# Substitutions in a Nanobody Facing the NirD Small Subunit

The target is the nitrite reductase small subunit NirD from Shewanella, and the binder is a nanobody; each chain is numbered sequentially as shown.

Target sequence: MNWTQVCEKEALPEGAGVAAWLGSRPVAIFNLGRRGLYALDNRCPATGVSLLARGQVCEFAGELYVCSPLYKQHFHLTTGECLEDTELNAIPIAVKADAAGVWLAGEGA

Starting nanobody sequence: EVQLVESGGGLVQTGDSLRLSCAASGSDFDIDVEAWFRQAPGKQRELVARVSRLGEVKYADFAKVRFTISRDTAKQTVYLQMSSLRPEDTAVYYCAVLDDSKDYWGQGTQVTVSS

Predicted complex (target, then binder):
């Protein structure tokens, strides 16, 4: 598994999504503090538009989701599963942070 | 704000049917998802079924054949029709809703299935 450094930890304020690039792939990164660090492909599955980083993070039944700003669909931050349409899933991307920075799994440039 | 009241639980025999109801009340809410969960003694809470505001339904594998989630939007009530009940279905059943970014839960209703 290749890890690509994409930003410093200071680029990820707690509580909101941040858009980043993994090579040419747009990625939404969510730093939720003690609740964890998550990443999804930033492209909304319903529209193809890179907007999931702009969505509101919410909790349902102890699980974390992001709510898409266009159609208010909820995508699970770990699995990508959509609450509203099981055929419409976001793509999760492995993410970690360490002393050197924030890393995404996959191939960068 | 949303308040949820479950009803319809009780003691039944193996093979019986039971309908659970969850009445939602309150003001200024826009429910995105309605769901039933259950928790048996010593087990973690698990999804039984959910329905989205657009009508899409998902069932847990154990529920696909024997349970049906439905709703009556005029009464703001969601139902769980359970048939062919088994002792393993014994649990507290909880209604839950997602309203924007916040979830709400009922107090639960006990279902006990005797052999």
């Amino acid at each position: 598994m290749n890890w690509t450094q994409v930003c410093e930890k200071e680029a990820l304020p707690e509580g909101a999504g941040v858009a980043a690039w993994l090579g040419s792939r747009p990625v939404a990164i969510f730093n939720l503090g003690r609740r964890g660090l998550y990443a999804l492909d930033n492209r909304c599955p319903a529209t193809g538009v890179s907007l999931l980083a702009r969505g509101q993070v919410c909790e349902f039944a102890g699980e974390l989701y992001v709510c898409s700003p266009l159609y208010k669909q909820h995508f699970h931050l770990t699995t990508g599963e959509c609450l509203e349409d099981t055929e419409l899933n976001a793509i999760p991307i492995a993410v970690k942070a360490d002393a050197a920075g924030v890393w995404l799994a996959g191939e960068g440039a | 704000e949303v308040q949820l009241v479950e009803s319809g639980g009780g003691l039944v025999q193996t093979g019986d049917s039971l309908r659970l109801s969850c009445a939602a009340s309150g003001s200024d809410f826009d429910i995105d998802v309605e769901a039933w969960f259950r928790q048996a003694p010593g087990k973690q809470r698990e999804l039984v079924a959910r329905v989205s505001r657009l009508g899409e339904v998902k069932y847990a594998d154990f529920a696909k054949v024997r349970f049906t989630i439905s709703r009556d939007t005029a009464k703001q009530t969601v139902y769980l029709q359970m048939s062919s009940l088994r002792p393993e279905d014994t649990a507290v059943y909880y209604c839950a809703v997602l309203d924007d970014s916040k979830d709400y839960w009922g107090q639960g209703t006990q279902v006990t299935v005797s052999s």

Structures and outcomes alike are computed, not measured: each effect comes from comparing how a structure prediction model rates the interface with and without the change.

1. Round 1 makes two substitutions in the starting design, the first incumbent: V33I in CDR1 and E56N in CDR2. V33 lies against the target's F60 and L83. E56 sits beside the target's D85, acid near acid, while its side chain hydrogen-bonds to the backbone of T86. Should the binder carry V33I and E56N, its affinity for the target is predicted to rise. I33 keeps both contacts and adds E84; N56 loses the T86 bond and rests against E84. Relief of the repulsion at D85 may contribute, but the pair is not separated. Both substitutions are carried forward.

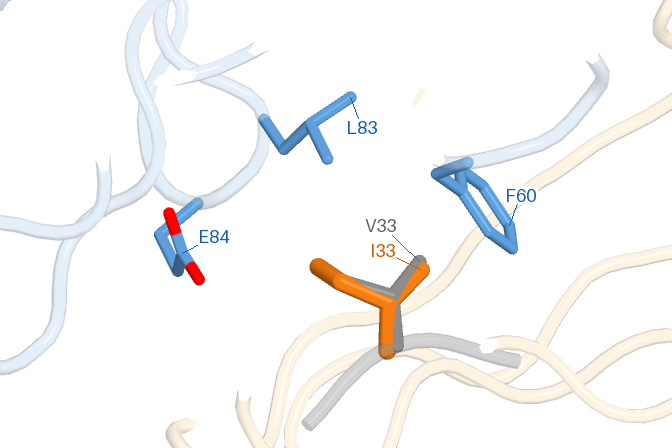
V33I in close-up, with the old side chain gray, the new one orange and target residues F60, L83 and E84 blue. These views use one predicted model apiece and draw its polar contacts as dashes; the text goes by what most predictions agree on, which may be fewer bonds.

2. Round 2 combines I33M, N56H, L98W and D100W. I33 touches F60, L83 and E84, and N56 touches E84. In CDR3, L98 covers F60 and H74, while D100 forms a salt bridge with K72 and a backbone hydrogen bond to H74. On the matter of this quartet, predicted binding suffers badly. The model finds no pose it can trust, so the new contacts cannot be read. One plausible factor is the bulk of two added tryptophans, though four changes share the result. The incumbent stays.

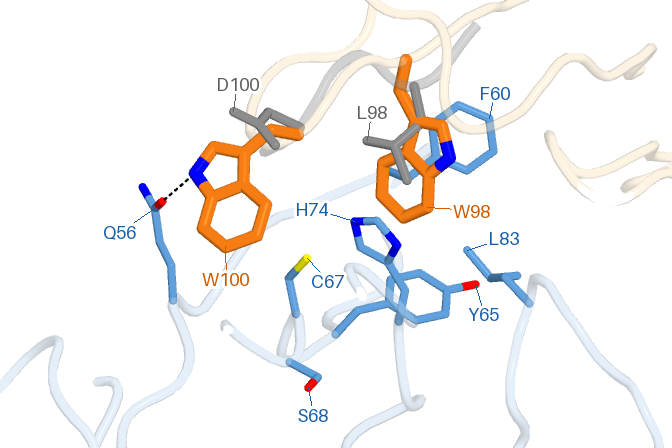
L98W and D100W near target residues F60, C67 and H74.

3. Round 3 tests A35R alone. A35, in CDR1, makes only slight contact with the target's F60. A35R on the target: probable impairment, and a large one. No reliable pose emerges. The likely reason is that a long, charged side chain replaces a very small one beside an aromatic ring. A35 is retained.

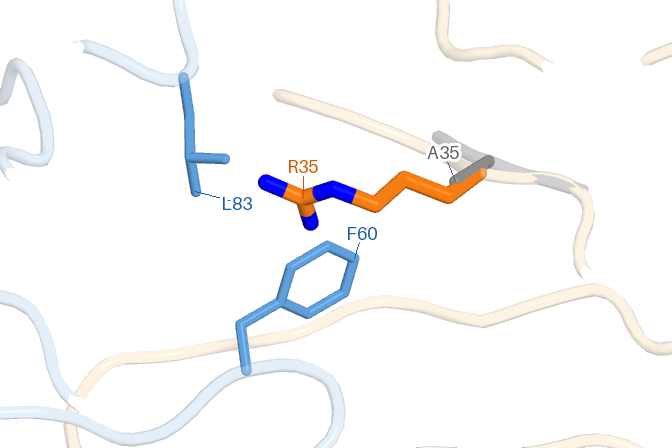
A35R laid onto the earlier design's pose, near target residues F60 and L83.

4. Round 4 brings R53E, K58S, L98T and S101I. R53 lies near K72, positive beside positive; K58 forms a salt bridge with E81; L98 covers F60 and H74; S101 hydrogen-bonds to Q56 and also touches C58. Predicted affinity for the target after these four: greatly reduced. Again the modelled pose is too uncertain to interpret. Serine at 58 cannot supply the positive charge that pairs with E81, which may be part of the loss, but the round does not isolate it. None of the four is kept.

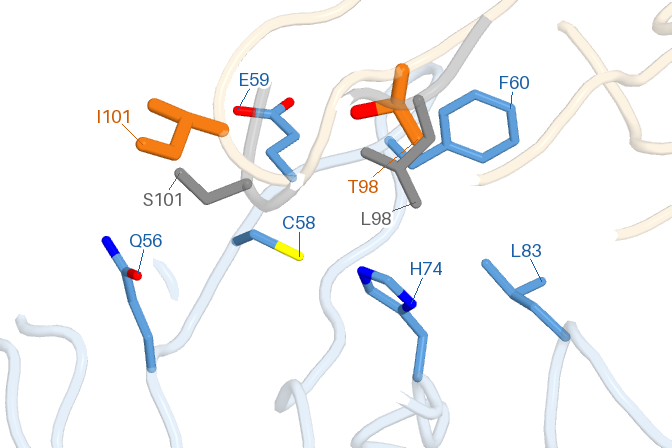
L98T and S101I near target residues Q56, C58, F60 and H74.

5. Round 5 changes one CDR3 residue, S101N. The serine bonds to Q56 and lies against Q56 and C58. The effect of S101N on binding, judged against the running best, is predicted to be a large improvement. N101 hydrogen-bonds to both Q56 and H74 and extends its contact to C67. Elsewhere, the side chains of R50 and S52 gain bonds to the backbones of C82 and E84, K58 meets T86, and D30 and D100 lose their salt bridges with K72. Asparagine's larger, still polar side chain probably explains the wider reach. S101N joins the incumbent.

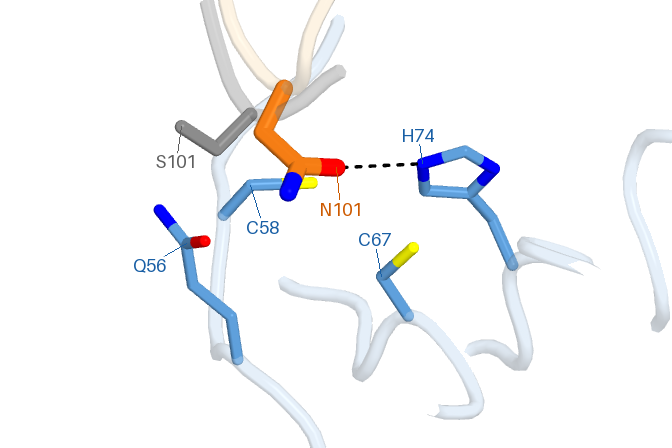
S101N near target residues Q56, C58, C67 and H74.

6. Round 6 substitutes L54T in CDR2, where L54 has no lasting contact with the target. Should the binder carry L54T, its affinity for the target is predicted to hold steady. T54 only grazes E84, and a position this far from the main contacts has little to lose or gain. The incumbent keeps L54.

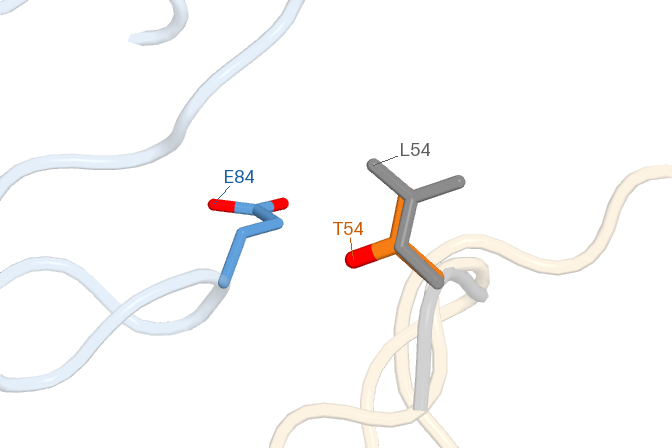
L54T near target residue E84.

7. Round 7 tests R50M in CDR2. R50 forms a salt bridge with E81, hydrogen-bonds through its side chain to the backbones of C82 and L83, and lies along L83. On the matter of R50M, predicted binding suffers. M50 makes only light contact with F60 and L83, and K58 loses its contact with T86. Methionine carries no charge to pair with E81, the probable source of the loss. R50 remains.

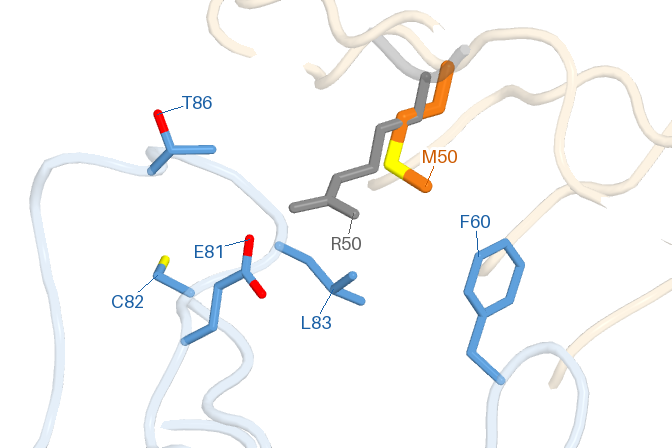
R50M near target residues F60, E81, C82 and L83.

8. Round 8 groups D32W, I33V, S52V and V97L. D32 sits against H74 but near the like-charged E84; I33 covers F60, L83 and E84; S52 touches E84 and bonds to its backbone; V97 brushes F60. These four on the target: probable impairment, again large. There is no dependable pose to examine. Valine at 52 cannot make serine's side-chain hydrogen bond, one possible cost among four. The incumbent is unchanged.

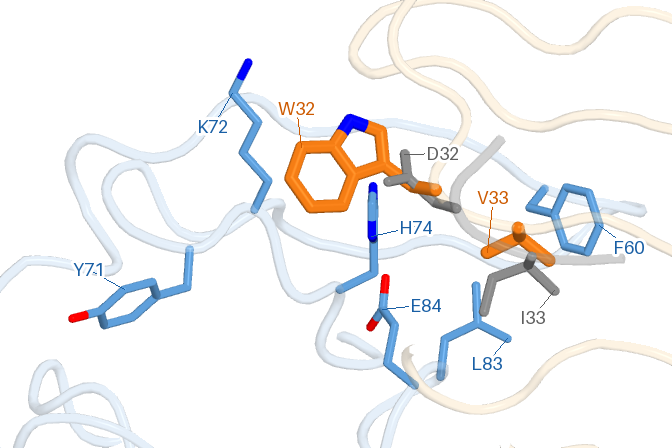
D32W and I33V near target residues F60, H74, L83 and E84.

9. Round 9 joins D32R, A35L, N56R and N101L. D32 meets H74, A35 brushes F60, N56 touches E84 and D85, and N101 holds Q56 and H74 by hydrogen bonds while also touching C58 and C67. Predicted affinity for the target after the four: greatly reduced. Here the contacts can be read. R32 lies against K72, L35 covers F60, R56 forms a salt bridge with D85, and L101 keeps only Q56 and C67. I33 loses F60, and D103 loses its bond to the backbone of A61. The added bulk of L35 may disturb this packing, though the round cannot prove it. All four are dropped.

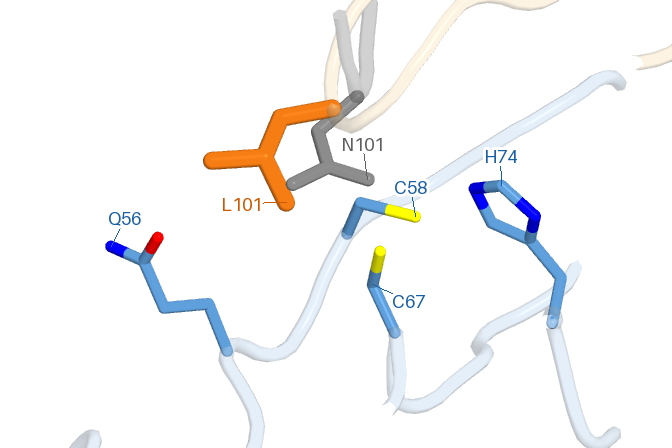
N101L, as modelled in round 9, near target residues Q56, C58, C67 and H74.

10. Round 10 tests V97I alone in CDR3, where V97 lightly touches F60. The effect of V97I on binding, judged against the running best, is a predicted reduction. I97 makes the same light contact, so the contacts do not explain the loss. V97 stays.

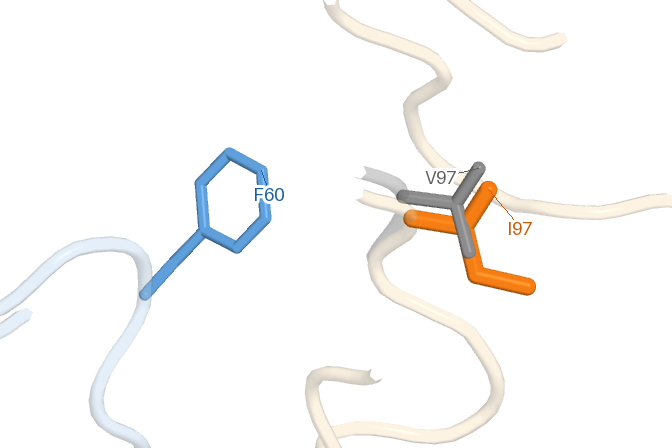
V97I near target residue F60.

11. Round 11 sets D32E, I33F, R50Q and S52N together. D32 touches H74; I33 covers F60, L83 and E84; R50 pairs with E81 and bonds to the backbones of C82 and L83; S52 bonds to the backbone of E84. Should the binder carry all four, its affinity for the target is predicted to fall sharply. The model offers no pose firm enough to describe. Glutamine is uncharged and cannot replace arginine's salt bridge, a likely but unisolated contributor. The incumbent holds.

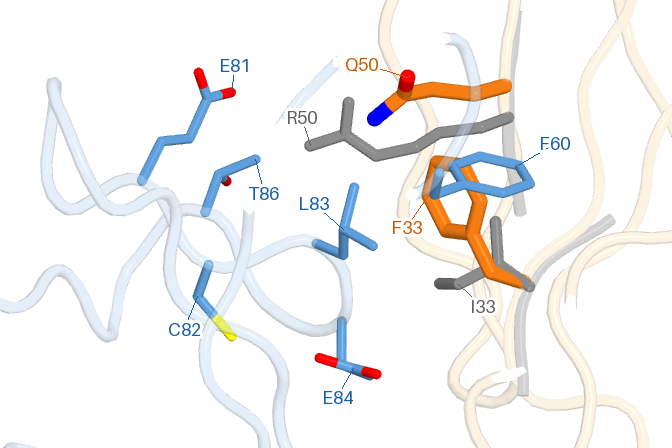
I33F and R50Q near target residues F60, E81, L83 and E84.

12. Round 12 combines N56G, K58R, L98I and D103N. N56 touches E84 and D85; K58 pairs with E81 and meets T86; L98 covers F60 and H74; D103 lies on F60, its side chain bonded to the backbone of A61. On the matter of this set, predicted binding suffers. R58 and N103 preserve the earlier contacts, and I98 adds C58, but G56 merely grazes E84 and S52 loses its bond there. Glycine's missing side chain may account for some of the loss. None is adopted.

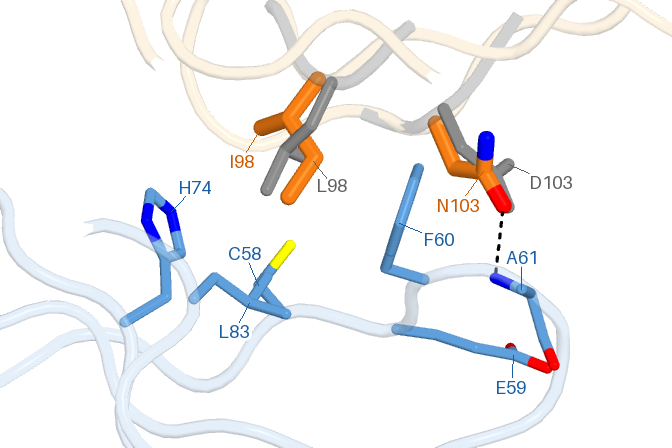
L98I and D103N near target residues C58, F60, A61 and H74.

13. Round 13 introduces I31L, E34M, V57T and D103E. I31, E34 and V57 have no lasting target contact, while D103 lies on F60 and bonds to the backbone of A61. These four on the target: probable improvement. E103 retains both of D103's contacts, T57 lightly meets T86, and K58 adds contact with E81. These small differences do not clearly explain the gain, and no single substitution can claim it. All four enter the incumbent.

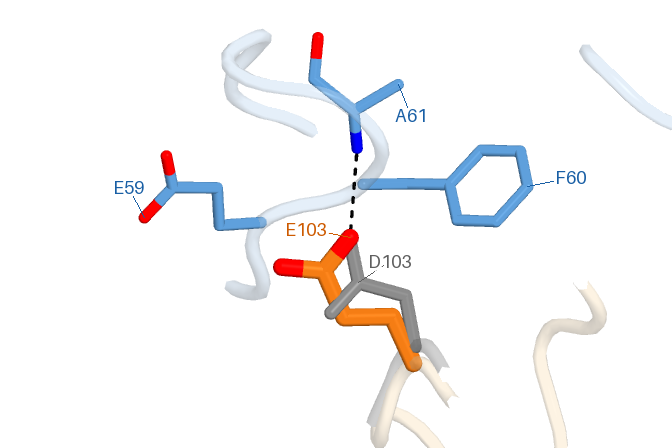
D103E near target residues E59, F60 and A61.

14. Round 14 tests T57V, restoring the earlier residue at a position that only grazes T86. Predicted affinity for the target after T57V: essentially unchanged. V57 makes the same faint contact, which suggests that V57T contributes little to the gain in round 13. The incumbent keeps T57.

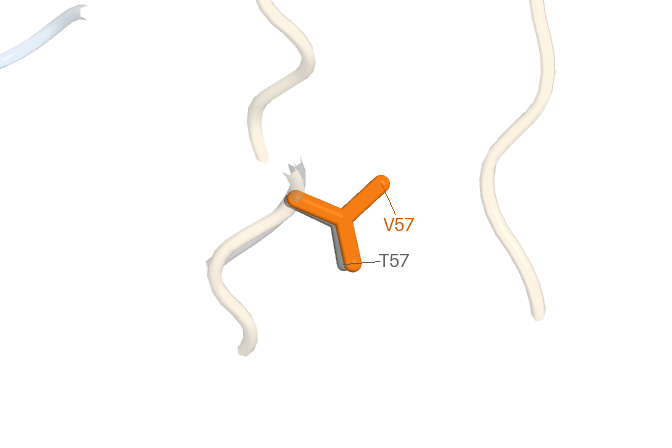
T57V, with no target residue close enough to be drawn.

15. Round 15 pairs T57N with N101G. T57 grazes T86; N101 bonds to Q56 and H74 and touches C58 and C67. The effect of the pair on binding, judged against the running best, is a predicted reduction. N57 loses its faint contact, and G101 retains only a trace of C58. Glycine has no side chain to fill the space or form these bonds, a probable reason, although the two changes are tested together. Neither is kept.

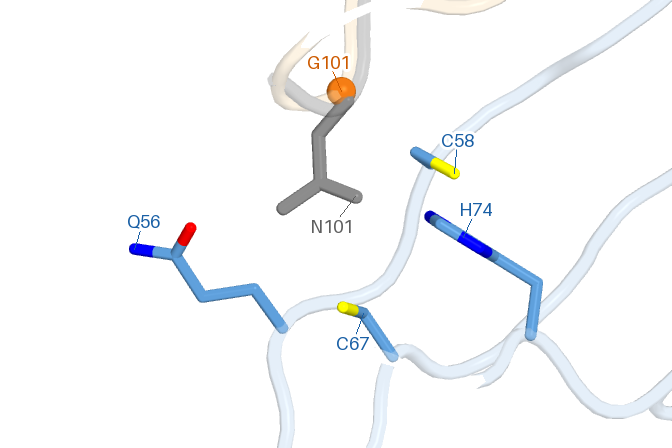
N101G near target residues Q56, C58, C67 and H74.

16. Round 16 tests N101L alone, again replacing the asparagine that bonds to Q56 and H74. Should the binder carry N101L, its affinity for the target is predicted to hold steady. L101 still touches Q56, C58 and C67 but loses both side-chain hydrogen bonds, while D100 gains a backbone bond to H74. Leucine's nonpolar bulk may compensate for the lost polarity. N101 remains.

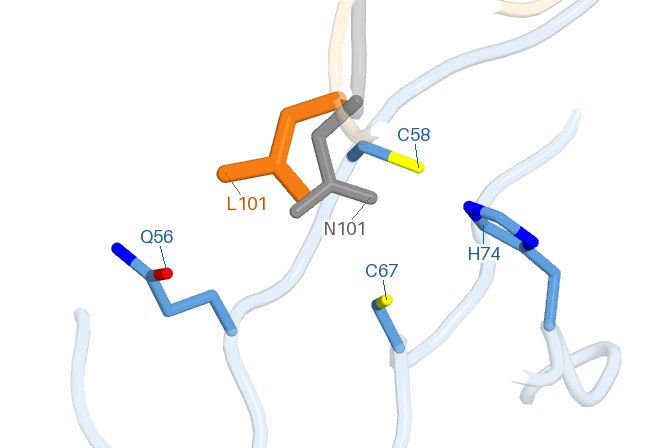
N101L, tested alone, near target residues Q56, C58, C67 and H74.

17. Round 17 tests S52R in CDR2. S52 touches E84 and bonds to its backbone. On the matter of S52R, predicted binding suffers badly. R52 retains both contacts, yet N56 loses D85 and K58 loses its packing against E81. Arginine's charge should suit this acidic stretch, so its size is the likelier problem. S52 stays.

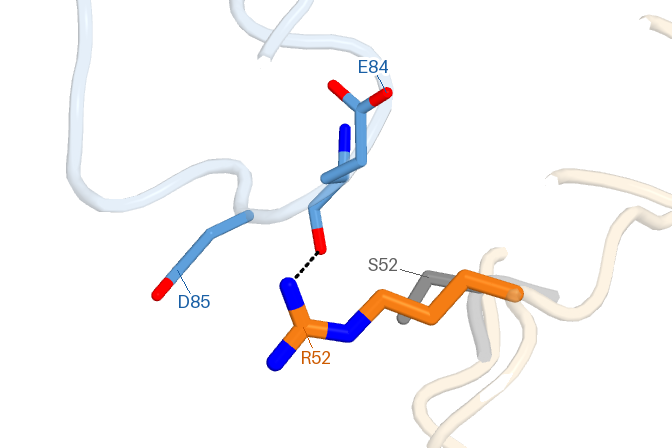
S52R near target residues E84 and D85.

The overall best is the design from round 13, predicted to bind far better than the start. It carries I31L, V33I, E34M, E56N, V57T, S101N and D103E.

Final nanobody sequence: EVQLVESGGGLVQTGDSLRLSCAASGSDFDLDIMAWFRQAPGKQRELVARVSRLGNTKYADFAKVRFTISRDTAKQTVYLQMSSLRPEDTAVYYCAVLDDNKEYWGQGTQVTVSS

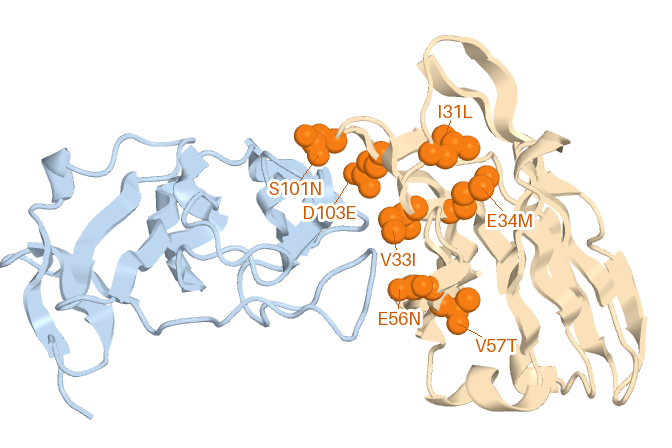
The whole final complex, with the target pale blue, the binder pale orange and the side chains that differ from the start shown as orange spheres.

What this target wants from a binder, as far as the predictions show, is a nonpolar center with polar and positive groups around it. I33 and L98 cover F60, with L83 and H74 alongside; both positions favor mid-sized aliphatic side chains, though their alternatives are tested only in groups. Nearby, A35 should stay small: arginine alone is strongly disfavored, and leucine appears in a losing set. V97 is also best left alone.

Toward the acidic E81 to D85 stretch, the predictions favor positive charge at 50 and 58. Replacing R50 with methionine is costly on its own, and K58 pairs with the same E81. Position 52 favors a small, hydrogen-bonding serine over arginine. At 56, asparagine seems preferable to an acid beside D85, though that gain is shared with V33I.

Position 101 rewards a side chain that fills its site: asparagine is far better than serine, leucine about equals asparagine, and glycine fares worse in a paired test. At 103, either acid can lie on F60 and bond to the backbone of A61. Positions 54 and 57 tolerate the single changes tried and offer little leverage.

The predictions therefore favor keeping the nonpolar center, matching the acidic edge with well-placed positive charge, and avoiding bulk at 35 and 52.